# Mutating a minibinder against a DUF905 domain-containing protein

The target is a DUF905 domain-containing protein from Enterobacterales.

Target sequence: MHTEPALSLPDGPFTRHQATSLTELYKNVAIEDDQGTHFRLVVRYNGTMVWRAWNFEPEAGRLLNCYITSYGIRKP

Starting minibinder: MEKLLKLLEKLGVKRVRFYPNPEEEGTTIVAFYDENNEVVAIVHAKDDDASLAIFEGDDDYSPEVKELFEKHKDEIKKLAIEALKEKGLI

Modelled complex:
């Protein structure tokens, strides 16, 4: 028996490594609008965007975590 | 800062925000927001170097706005650097 903490973003800005880890866990979480130095992490459900945030915005991680908890679909 | 905002109002920018870039130490993001709180362009700056990235997402693209940003890009970059120096961020 064990529990591992759910992978999540820091409450504020986040890095590409942190975002990539989530895109590998959830099939409906993706990096979009990637311009190299900045990017957005996007949560889609049934093809519809439910949330997105730029990696540099305050509270970006906190809000993304909420939407991933609510809408995230784990990869097999 | 006043000069930058005056120019950007002609381009539809209503708000300018400054953030450290979590991806690159020593780099600052200057994000330009429209009236819908959507980012339309970004300057990211390190020391006296700056680059302008115009947001080119499929549905957020306006060729007229992009053309105006390109026309003024050197001035926008210069003024963004000046604004950052005034704020002590670089």
């Amino acid at each position: 028996m064990h529990t591992e903490p759910a992978l999540s973003l820091p409450d504020g800005p986040f890095t590409r490594h942190q975002a990539t880890s989530l895109t590998e866990l959830y099939k409906n979480v993706a990096i979009e609008d990637d311009q190299g130095t900045h990017f957005r992490l996007v949560v889609r459900y049934n093809g519809t965007m439910v949330w997105r945030a730029w990696n540099f915005e305050p509270e970006a991680g906190r809000l993304l975590n909420c939407y991933i908890t609510s809408y995230g679909i784990r990869k097999p | 800062m006043e000069k930058l905002l005056k120019l950007l109002e002609k381009l539809g920018v209503k708000r300018v925000r400054f953030y450290p870039n979590p991806e690159e130490e020593g780099t600052t993001i200057v994000a330009f927001y429209d009236e819908n709180n959507e980012v339309v362009a970004i300057v990211h700056a390190k020391d006296d170097d700056a680059s302008l990235a115009i947001f080119e997402g499929d549905d957020d693209y306006s060729p007229e706005v992009k053309e105006l940003f390109e026309k003024h890009k050197d001035e926008i970059k210069k003024l963004a650097i000046e604004a950052l120096k005034e704020k002590g961020l670089i």

Every structure and every effect on binding described here comes from computational prediction, not measurement.

## Tyr19His, Glu23Val and Tyr33Lys

With Tyr19His, Glu23Val and Tyr33Lys in place, the binder is predicted to underperform the starting design, which remains the current lead. In that design, binder Tyr19 rests on target Phe56 and Pro58, and binder Tyr33 hydrogen-bonds to target Glu57. Glu23, in a binder loop, lies against target Thr15, Arg16 and Phe39 and hydrogen-bonds to the Arg16 backbone. Valine has no polar side chain to make that bond, but the mutant cannot be placed reliably on the target, so the cause stays open.

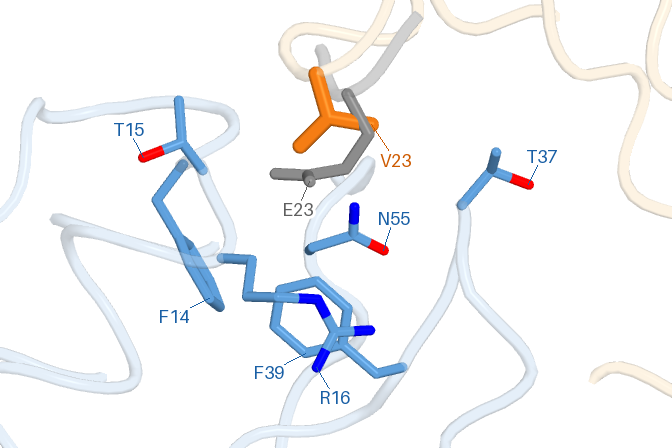
Binder Glu23Val, with the old side chain in gray, the new one in orange, and target residues including Thr15, Arg16 and Phe39 in blue. The close-ups each come from a single predicted structure, whose polar contacts are dashed; the discussion ignores those that don't recur across predictions.

## Arg17Ala

Arg17Ala, compared with the current lead, is predicted to preserve affinity. Neither side chain makes a persistent target contact from this spot on the binder's first strand, which probably explains the indifference. The mutation is not kept.

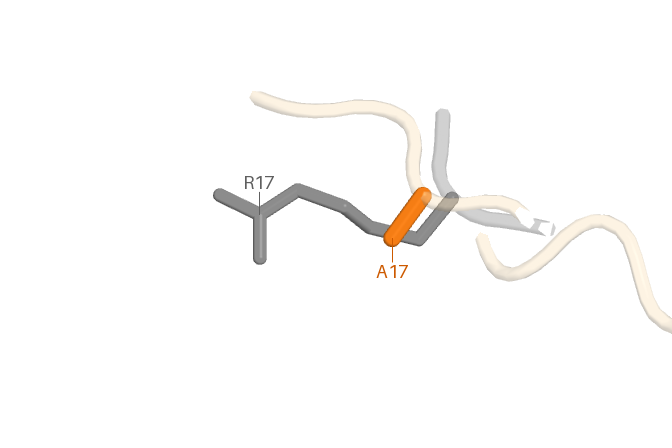
Binder Arg17Ala, with no target residue near enough to draw.

## His44Glu and Phe55His

If you make His44Glu and Phe55His, predicted binding goes up, and this mutant becomes the current lead. On the binder's third strand, His44 simply leans on target Thr37, whereas Glu44 hydrogen-bonds to target Thr37 and His38. On the fourth strand, binder His55 keeps the phenylalanine's contact with target Trp54, reaches target Gln35 and also hydrogen-bonds to His38. This polar target loop seems to reward hydrogen-bonding partners, though the credit cannot be divided between the mutations.

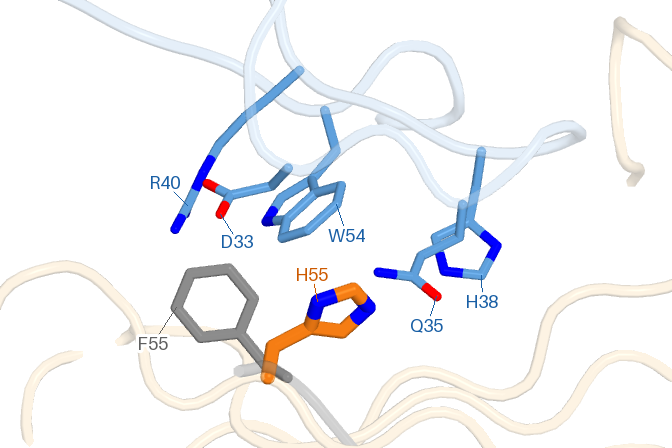
Binder Phe55His beside target Gln35, His38 and Trp54.

## Tyr19Trp, Ile29Phe, Ile42Lys and Glu44Leu

The Tyr19Trp, Ile29Phe, Ile42Lys and Glu44Leu mutant is expected to be far less able to bind, and is dropped. In the current lead, binder Tyr19, Ile29 and Ile42 gather around target Phe56. Larger rings could crowd this cluster, lysine brings a charge into it, and leucine cannot make the side-chain hydrogen bonds of binder Glu44. These remain inferences, since no dependable complex emerges.

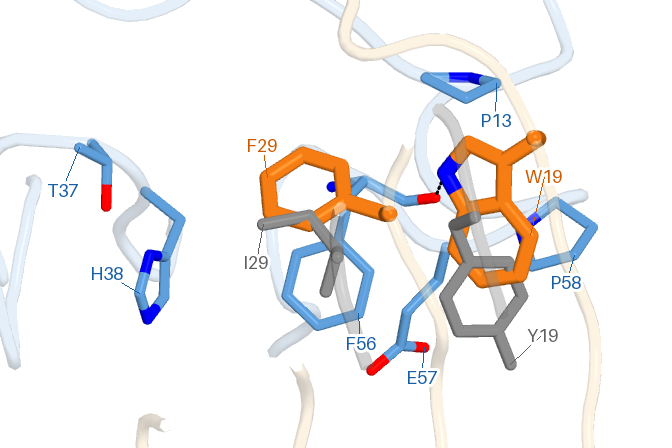
Binder Tyr19Trp and Ile29Phe near target His38, Phe56 and Pro58.

## Glu24Ser, Ile29Phe, Ala31Ile and Val39Met

With Glu24Ser, Ile29Phe, Ala31Ile and Val39Met in place, the modelled binder falls short of the current lead, which stands. Before mutation, binder Ile29 and Ala31 sit against target Phe56, binder Val39 meets target Trp54, and binder Glu24 only grazes target Thr37. The hydrophobic replacements are all larger, so they may overfill a snug fit, although the mutant's position is too uncertain to show it.

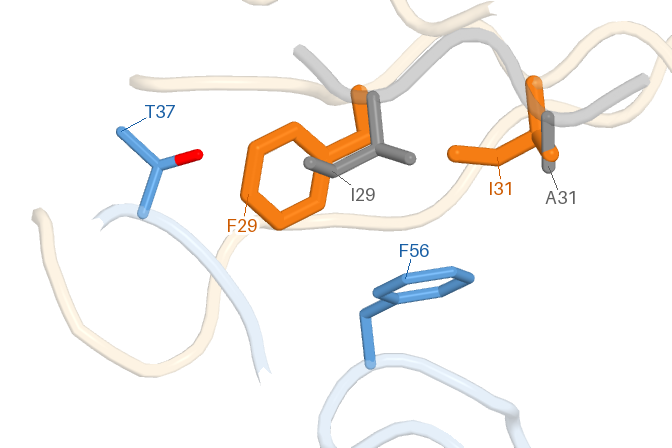
Binder Ile29Phe and Ala31Ile with target Thr37 and Phe56.

## Glu23Tyr and Glu38Trp

Glu23Tyr with Glu38Trp is predicted to reduce affinity relative to the current lead, and neither is retained. Binder Tyr23 hydrogen-bonds to the backbone of target Phe14 and Thr15 but gives up the glutamate's hold on target Arg16. Binder Trp38 lies against target Arg52, where Glu38 forms a salt bridge, and binder Pro22 loses touch with target Asn55. Aromatic rings look like a poor exchange for acids facing these arginines.

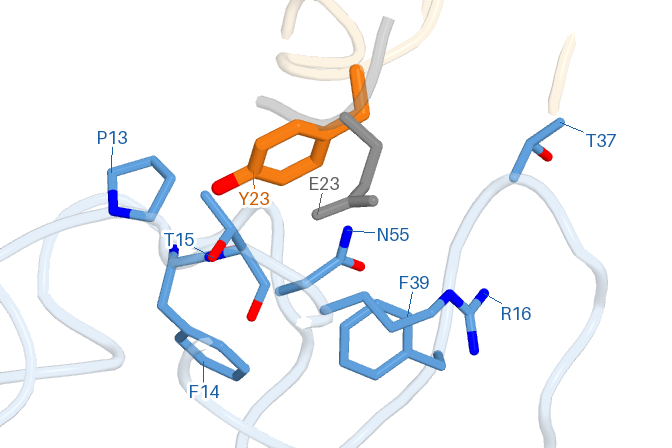
Binder Glu23Tyr alongside target Phe14, Thr15 and Arg16.

## Glu23Ala and Ile42Phe

Make Glu23Ala and Ile42Phe, and computed binding goes down, so the current lead is unchanged. Alanine removes the binder carboxylate beside target Arg16. Binder Ile42 fits among target His38, Trp54 and Phe56, where phenylalanine may be too bulky. Either could be responsible, and there is no trustworthy bound structure to inspect.

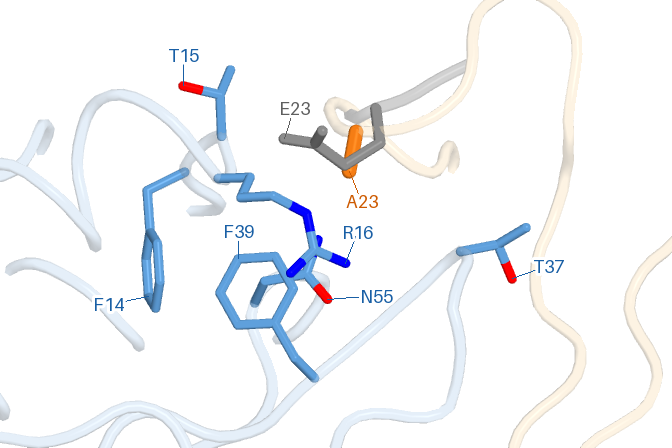
Binder Glu23Ala near target Thr15, Arg16, Thr37 and Phe39.

## Pro20Leu, Glu23Asn, Val39Trp and His55Tyr

Together, Pro20Leu, Glu23Asn, Val39Trp and His55Tyr are predicted to leave the binder much less able to bind, and the set is discarded. Binder Pro20 only brushes target Phe56, but it may shape the loop carrying binder Glu23, which also loses its charge here. Binder Val39 and His55 both adjoin target Trp54, and both grow. With the mutant's docking unresolved, the loss says little about any single mutation.

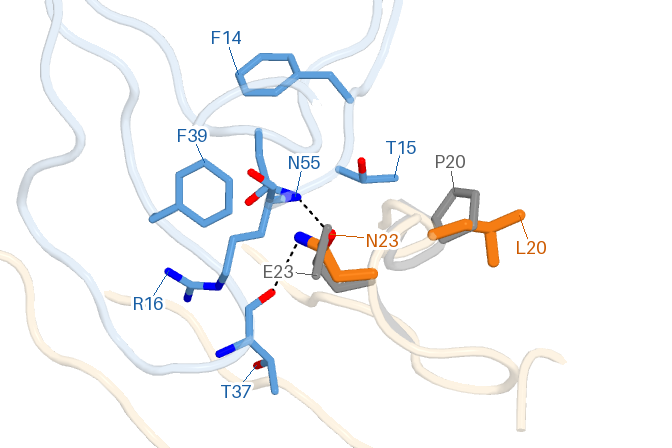
Binder Glu23Asn and Pro20Leu with target Phe14, Arg16, Thr37 and Asn55.

## Pro22Lys, Glu24Ser, Tyr33Phe and Ile42Val

With Pro22Lys, Glu24Ser, Tyr33Phe and Ile42Val in place, predicted binding falls far below that of the current lead, which is kept. Binder Pro22 nestles among target Pro13, Phe14, Asn55 and Phe56, an unlikely home for a long, charged lysine. Binder Phe33 lacks the hydroxyl for bonding to target Glu57, and Val42 offers less packing surface than isoleucine. No convincing binding mode is available to test these explanations.

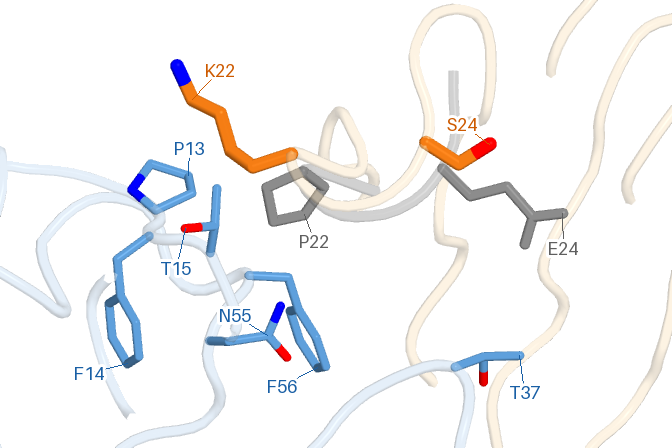
Binder Pro22Lys and Glu24Ser near target Pro13, Phe14, Thr37 and Phe56.

## His55Tyr

His55Tyr alone is predicted to enhance affinity over the current lead, and is carried forward. Binder Tyr55 keeps both the packing against target Trp54 and the hydrogen bond to target His38, while touching target Asp33 in place of Gln35. A longer aromatic side chain with a polar tip probably spans this site better. The same mutation was part of a much poorer combination earlier, which shows how companions can mask a useful change.

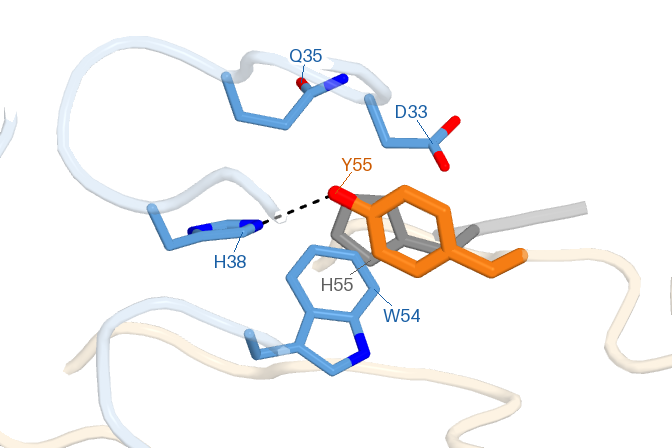
Binder His55Tyr among target Asp33, Gln35, His38 and Trp54.

## Pro22Phe, Tyr33Arg, Glu44Arg and Tyr55Val

If you make Pro22Phe, Tyr33Arg, Glu44Arg and Tyr55Val, predicted binding drops sharply, and the current lead stays. The binder loses its compact proline against target Phe56, the tyrosine bonded to target Glu57, the carboxylate at target Thr37 and His38, and the ring against target Trp54. That is plausibly too much disruption at once, though the new contacts cannot be established.

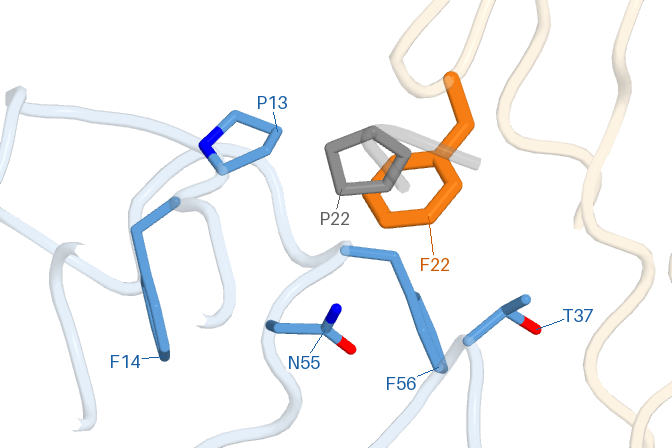
Binder Pro22Phe beside target Pro13, Phe14, Asn55 and Phe56.

## Ser51Glu and Asp58Glu

The Ser51Glu and Asp58Glu mutant is expected to bind about as well as the current lead, and is not adopted. Binder position 51 has no lasting target contact either way. Binder Glu58 forms a salt bridge with target Arg44 that the shorter aspartate does not, yet no benefit follows. Perhaps the cost of desolvating and ordering these side chains offsets their attraction.

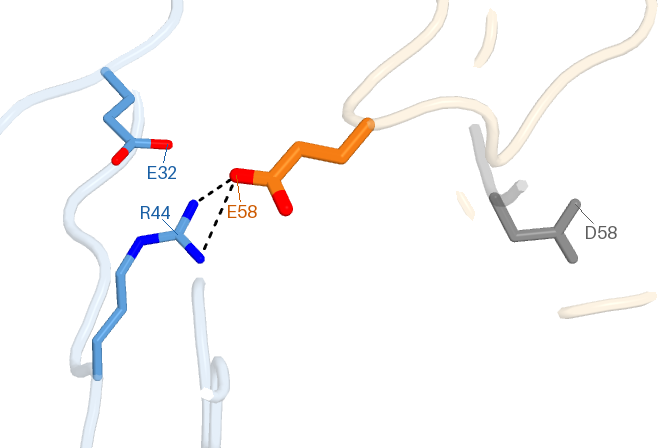
Binder Asp58Glu near target Glu32 and Arg44, with the old binder superimposed on the new pose.

## Asn21Ser, Thr28Gln, Glu44Pro and Leu68Lys

With Asn21Ser, Thr28Gln, Glu44Pro and Leu68Lys in place, the binder is predicted to outbind the current lead and replaces it. Binder Ser21 hydrogen-bonds to the backbone of target Thr37, a residue that Asn21 only skims. Nearby, binder Glu23 gains a salt bridge with target Arg16 and a hydrogen bond to target Asn55. Binder Thr27 settles against target Thr37, while binder Pro22 leaves target Pro13.

Binder Pro44 touches target Thr37 and His38 without the glutamate's hydrogen bonds, and binder positions 28 and 68 stay out of regular contact. A better-seated loop around Ser21 may outweigh the lost bonds, but no mutation is tested alone.

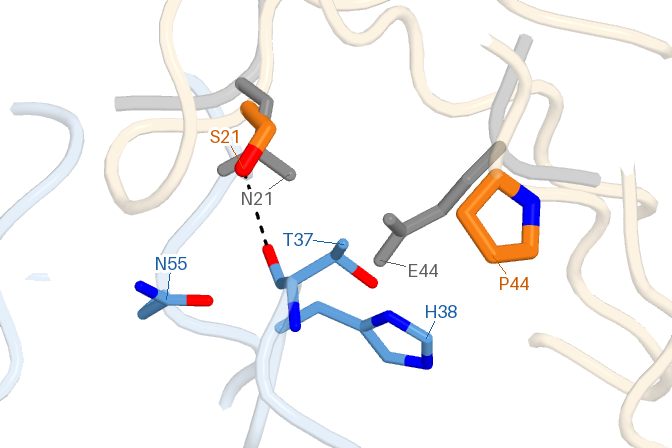
Binder Glu44Pro and Asn21Ser with target Thr37, His38 and Asn55.

## Lys87Glu

Lys87Glu, compared with the current lead, is predicted to leave affinity about the same, and is not kept. Neither residue engages the target from this position on the binder's second helix, so even a charge reversal seems to go unnoticed.

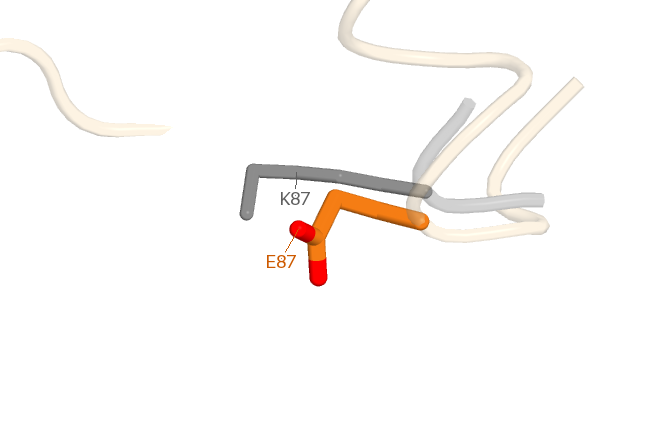
Binder Lys87Glu, with no target residue within drawing range.

## Glu23Ser and Tyr55Leu

Make Glu23Ser and Tyr55Leu, and modelled binding falls steeply, leaving the current lead in place. Binder Ser23 still reaches target Thr37 and Asn55 but loses Thr15, Arg16 and Phe39. Binder Leu55 stays against target Trp54 but gives up target Asp33 and the hydrogen bond to His38. Binder Ile29 also shifts from target His38 to Thr37. Both mutations shed polar interactions, which likely contributes to the size of the loss.

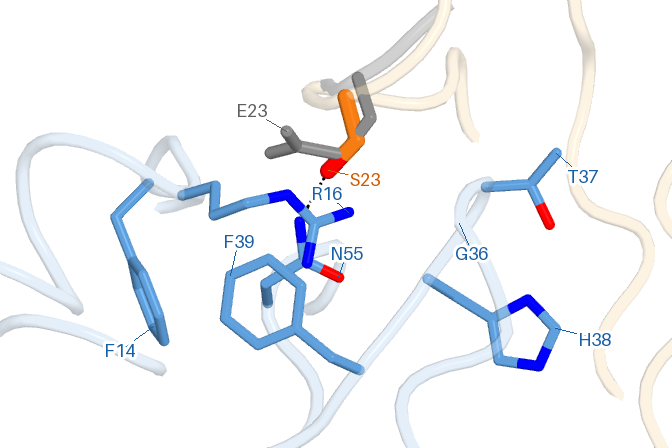
Binder Glu23Ser near target Arg16, Thr37, Phe39 and Asn55.

## Glu23Asn

Glu23Asn is expected to leave the binder less able to bind, so the current lead keeps its glutamate. Binder Asn23 retains contact with target Thr37, Phe39 and Asn55 and adds a hydrogen bond to the backbone of target Gly36. Shorter and neutral, it no longer engages target Thr15 or Arg16. This mutant isolates position 23 and suggests that a hydrogen bond elsewhere does not make up for losing the arginine.

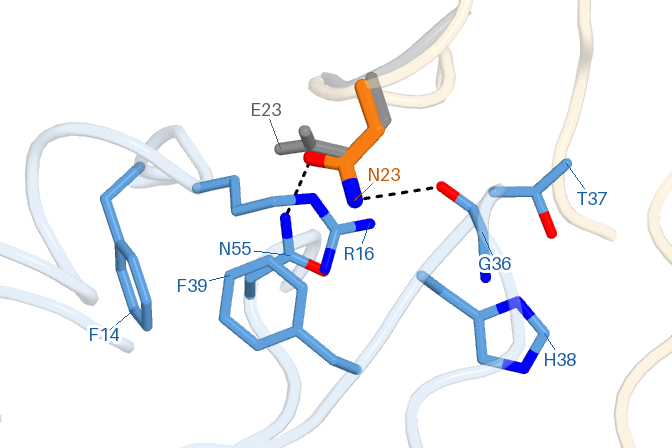
Binder Glu23Asn beside target Arg16, Gly36, Thr37 and Asn55.

## Thr27Val, Pro44Glu and Glu56Pro

With Thr27Val, Pro44Glu and Glu56Pro in place, the binder is predicted to outbind the current lead, and all are kept. The restored binder Glu44 lies along target Gly36, Thr37 and His38, hydrogen-bonding to both backbone and side chains of Thr37 and His38. Binder Val27 eases away from target Thr37, and binder Pro56 loses a marginal contact with target Arg52.

Binder Ser21 switches its hydrogen bond to the side chain of target Thr37, binder Pro22 regains target Pro13 and Phe14, and binder Glu23 releases target Phe39 and Asn55. The Glu44 network is an attractive explanation, but its share cannot be separated from that of the other mutations.

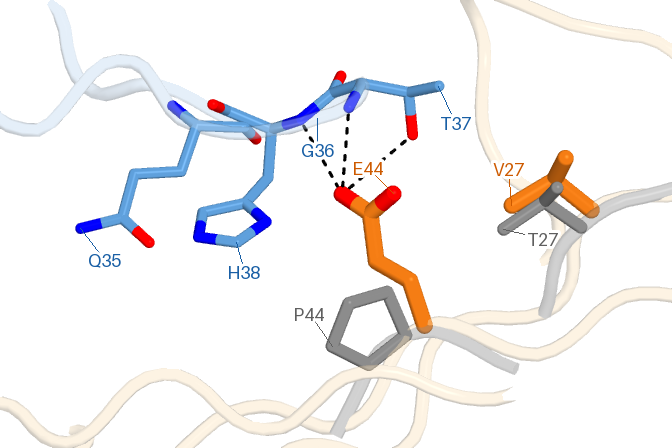
Binder Pro44Glu and Thr27Val with target Gly36, Thr37 and His38.

## The final design and what the target wants

This last mutant is the best design overall, with a confidently modelled interface and far better predicted binding than the start. It carries Asn21Ser, Thr27Val, Thr28Gln, His44Glu, Phe55Tyr, Glu56Pro and Leu68Lys.

Final sequence: MEKLLKLLEKLGVKRVRFYPSPEEEGVQIVAFYDENNEVVAIVEAKDDDASLAIYPGDDDYSPEVKEKFEKHKDEIKKLAIEALKEKGLI

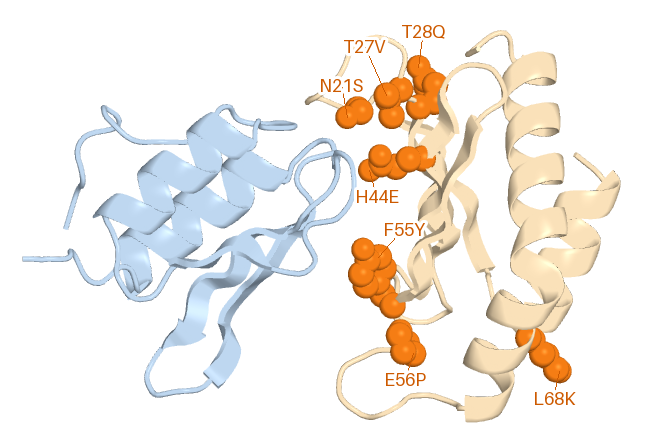
The whole final complex, with the target in pale blue, the binder in pale orange, and side chains that differ from the start as orange spheres.

The predictions favor a close hydrophobic fit around target Trp54 and Phe56, supplied by binder Tyr19, Pro22, Ile29, Ala31, Val39 and Ile42. Mutants that add bulk or charge here all fare worse, although each carries other mutations too.

Around that patch, they favor polar side chains with enough reach. The clearest cases, each supported by a single mutation, are glutamate at binder position 23, facing target Arg16, and tyrosine at binder position 55, spanning target Trp54 and His38. Binder Ser21 and Glu44 appear to suit the target loop around Thr37, though proline at 44 also occurs in an improved mutant. Binder Tyr33 and Glu38 pair with target Glu57 and Arg52, respectively, and seem worth keeping, although neither is changed alone.

Adjusting charges away from the interface or adding a peripheral salt bridge brings no predicted gain by itself. Above all, the predictions argue against shortening or neutralizing binder Glu23, replacing binder Tyr55 with an aliphatic residue, and crowding the target's aromatic rings.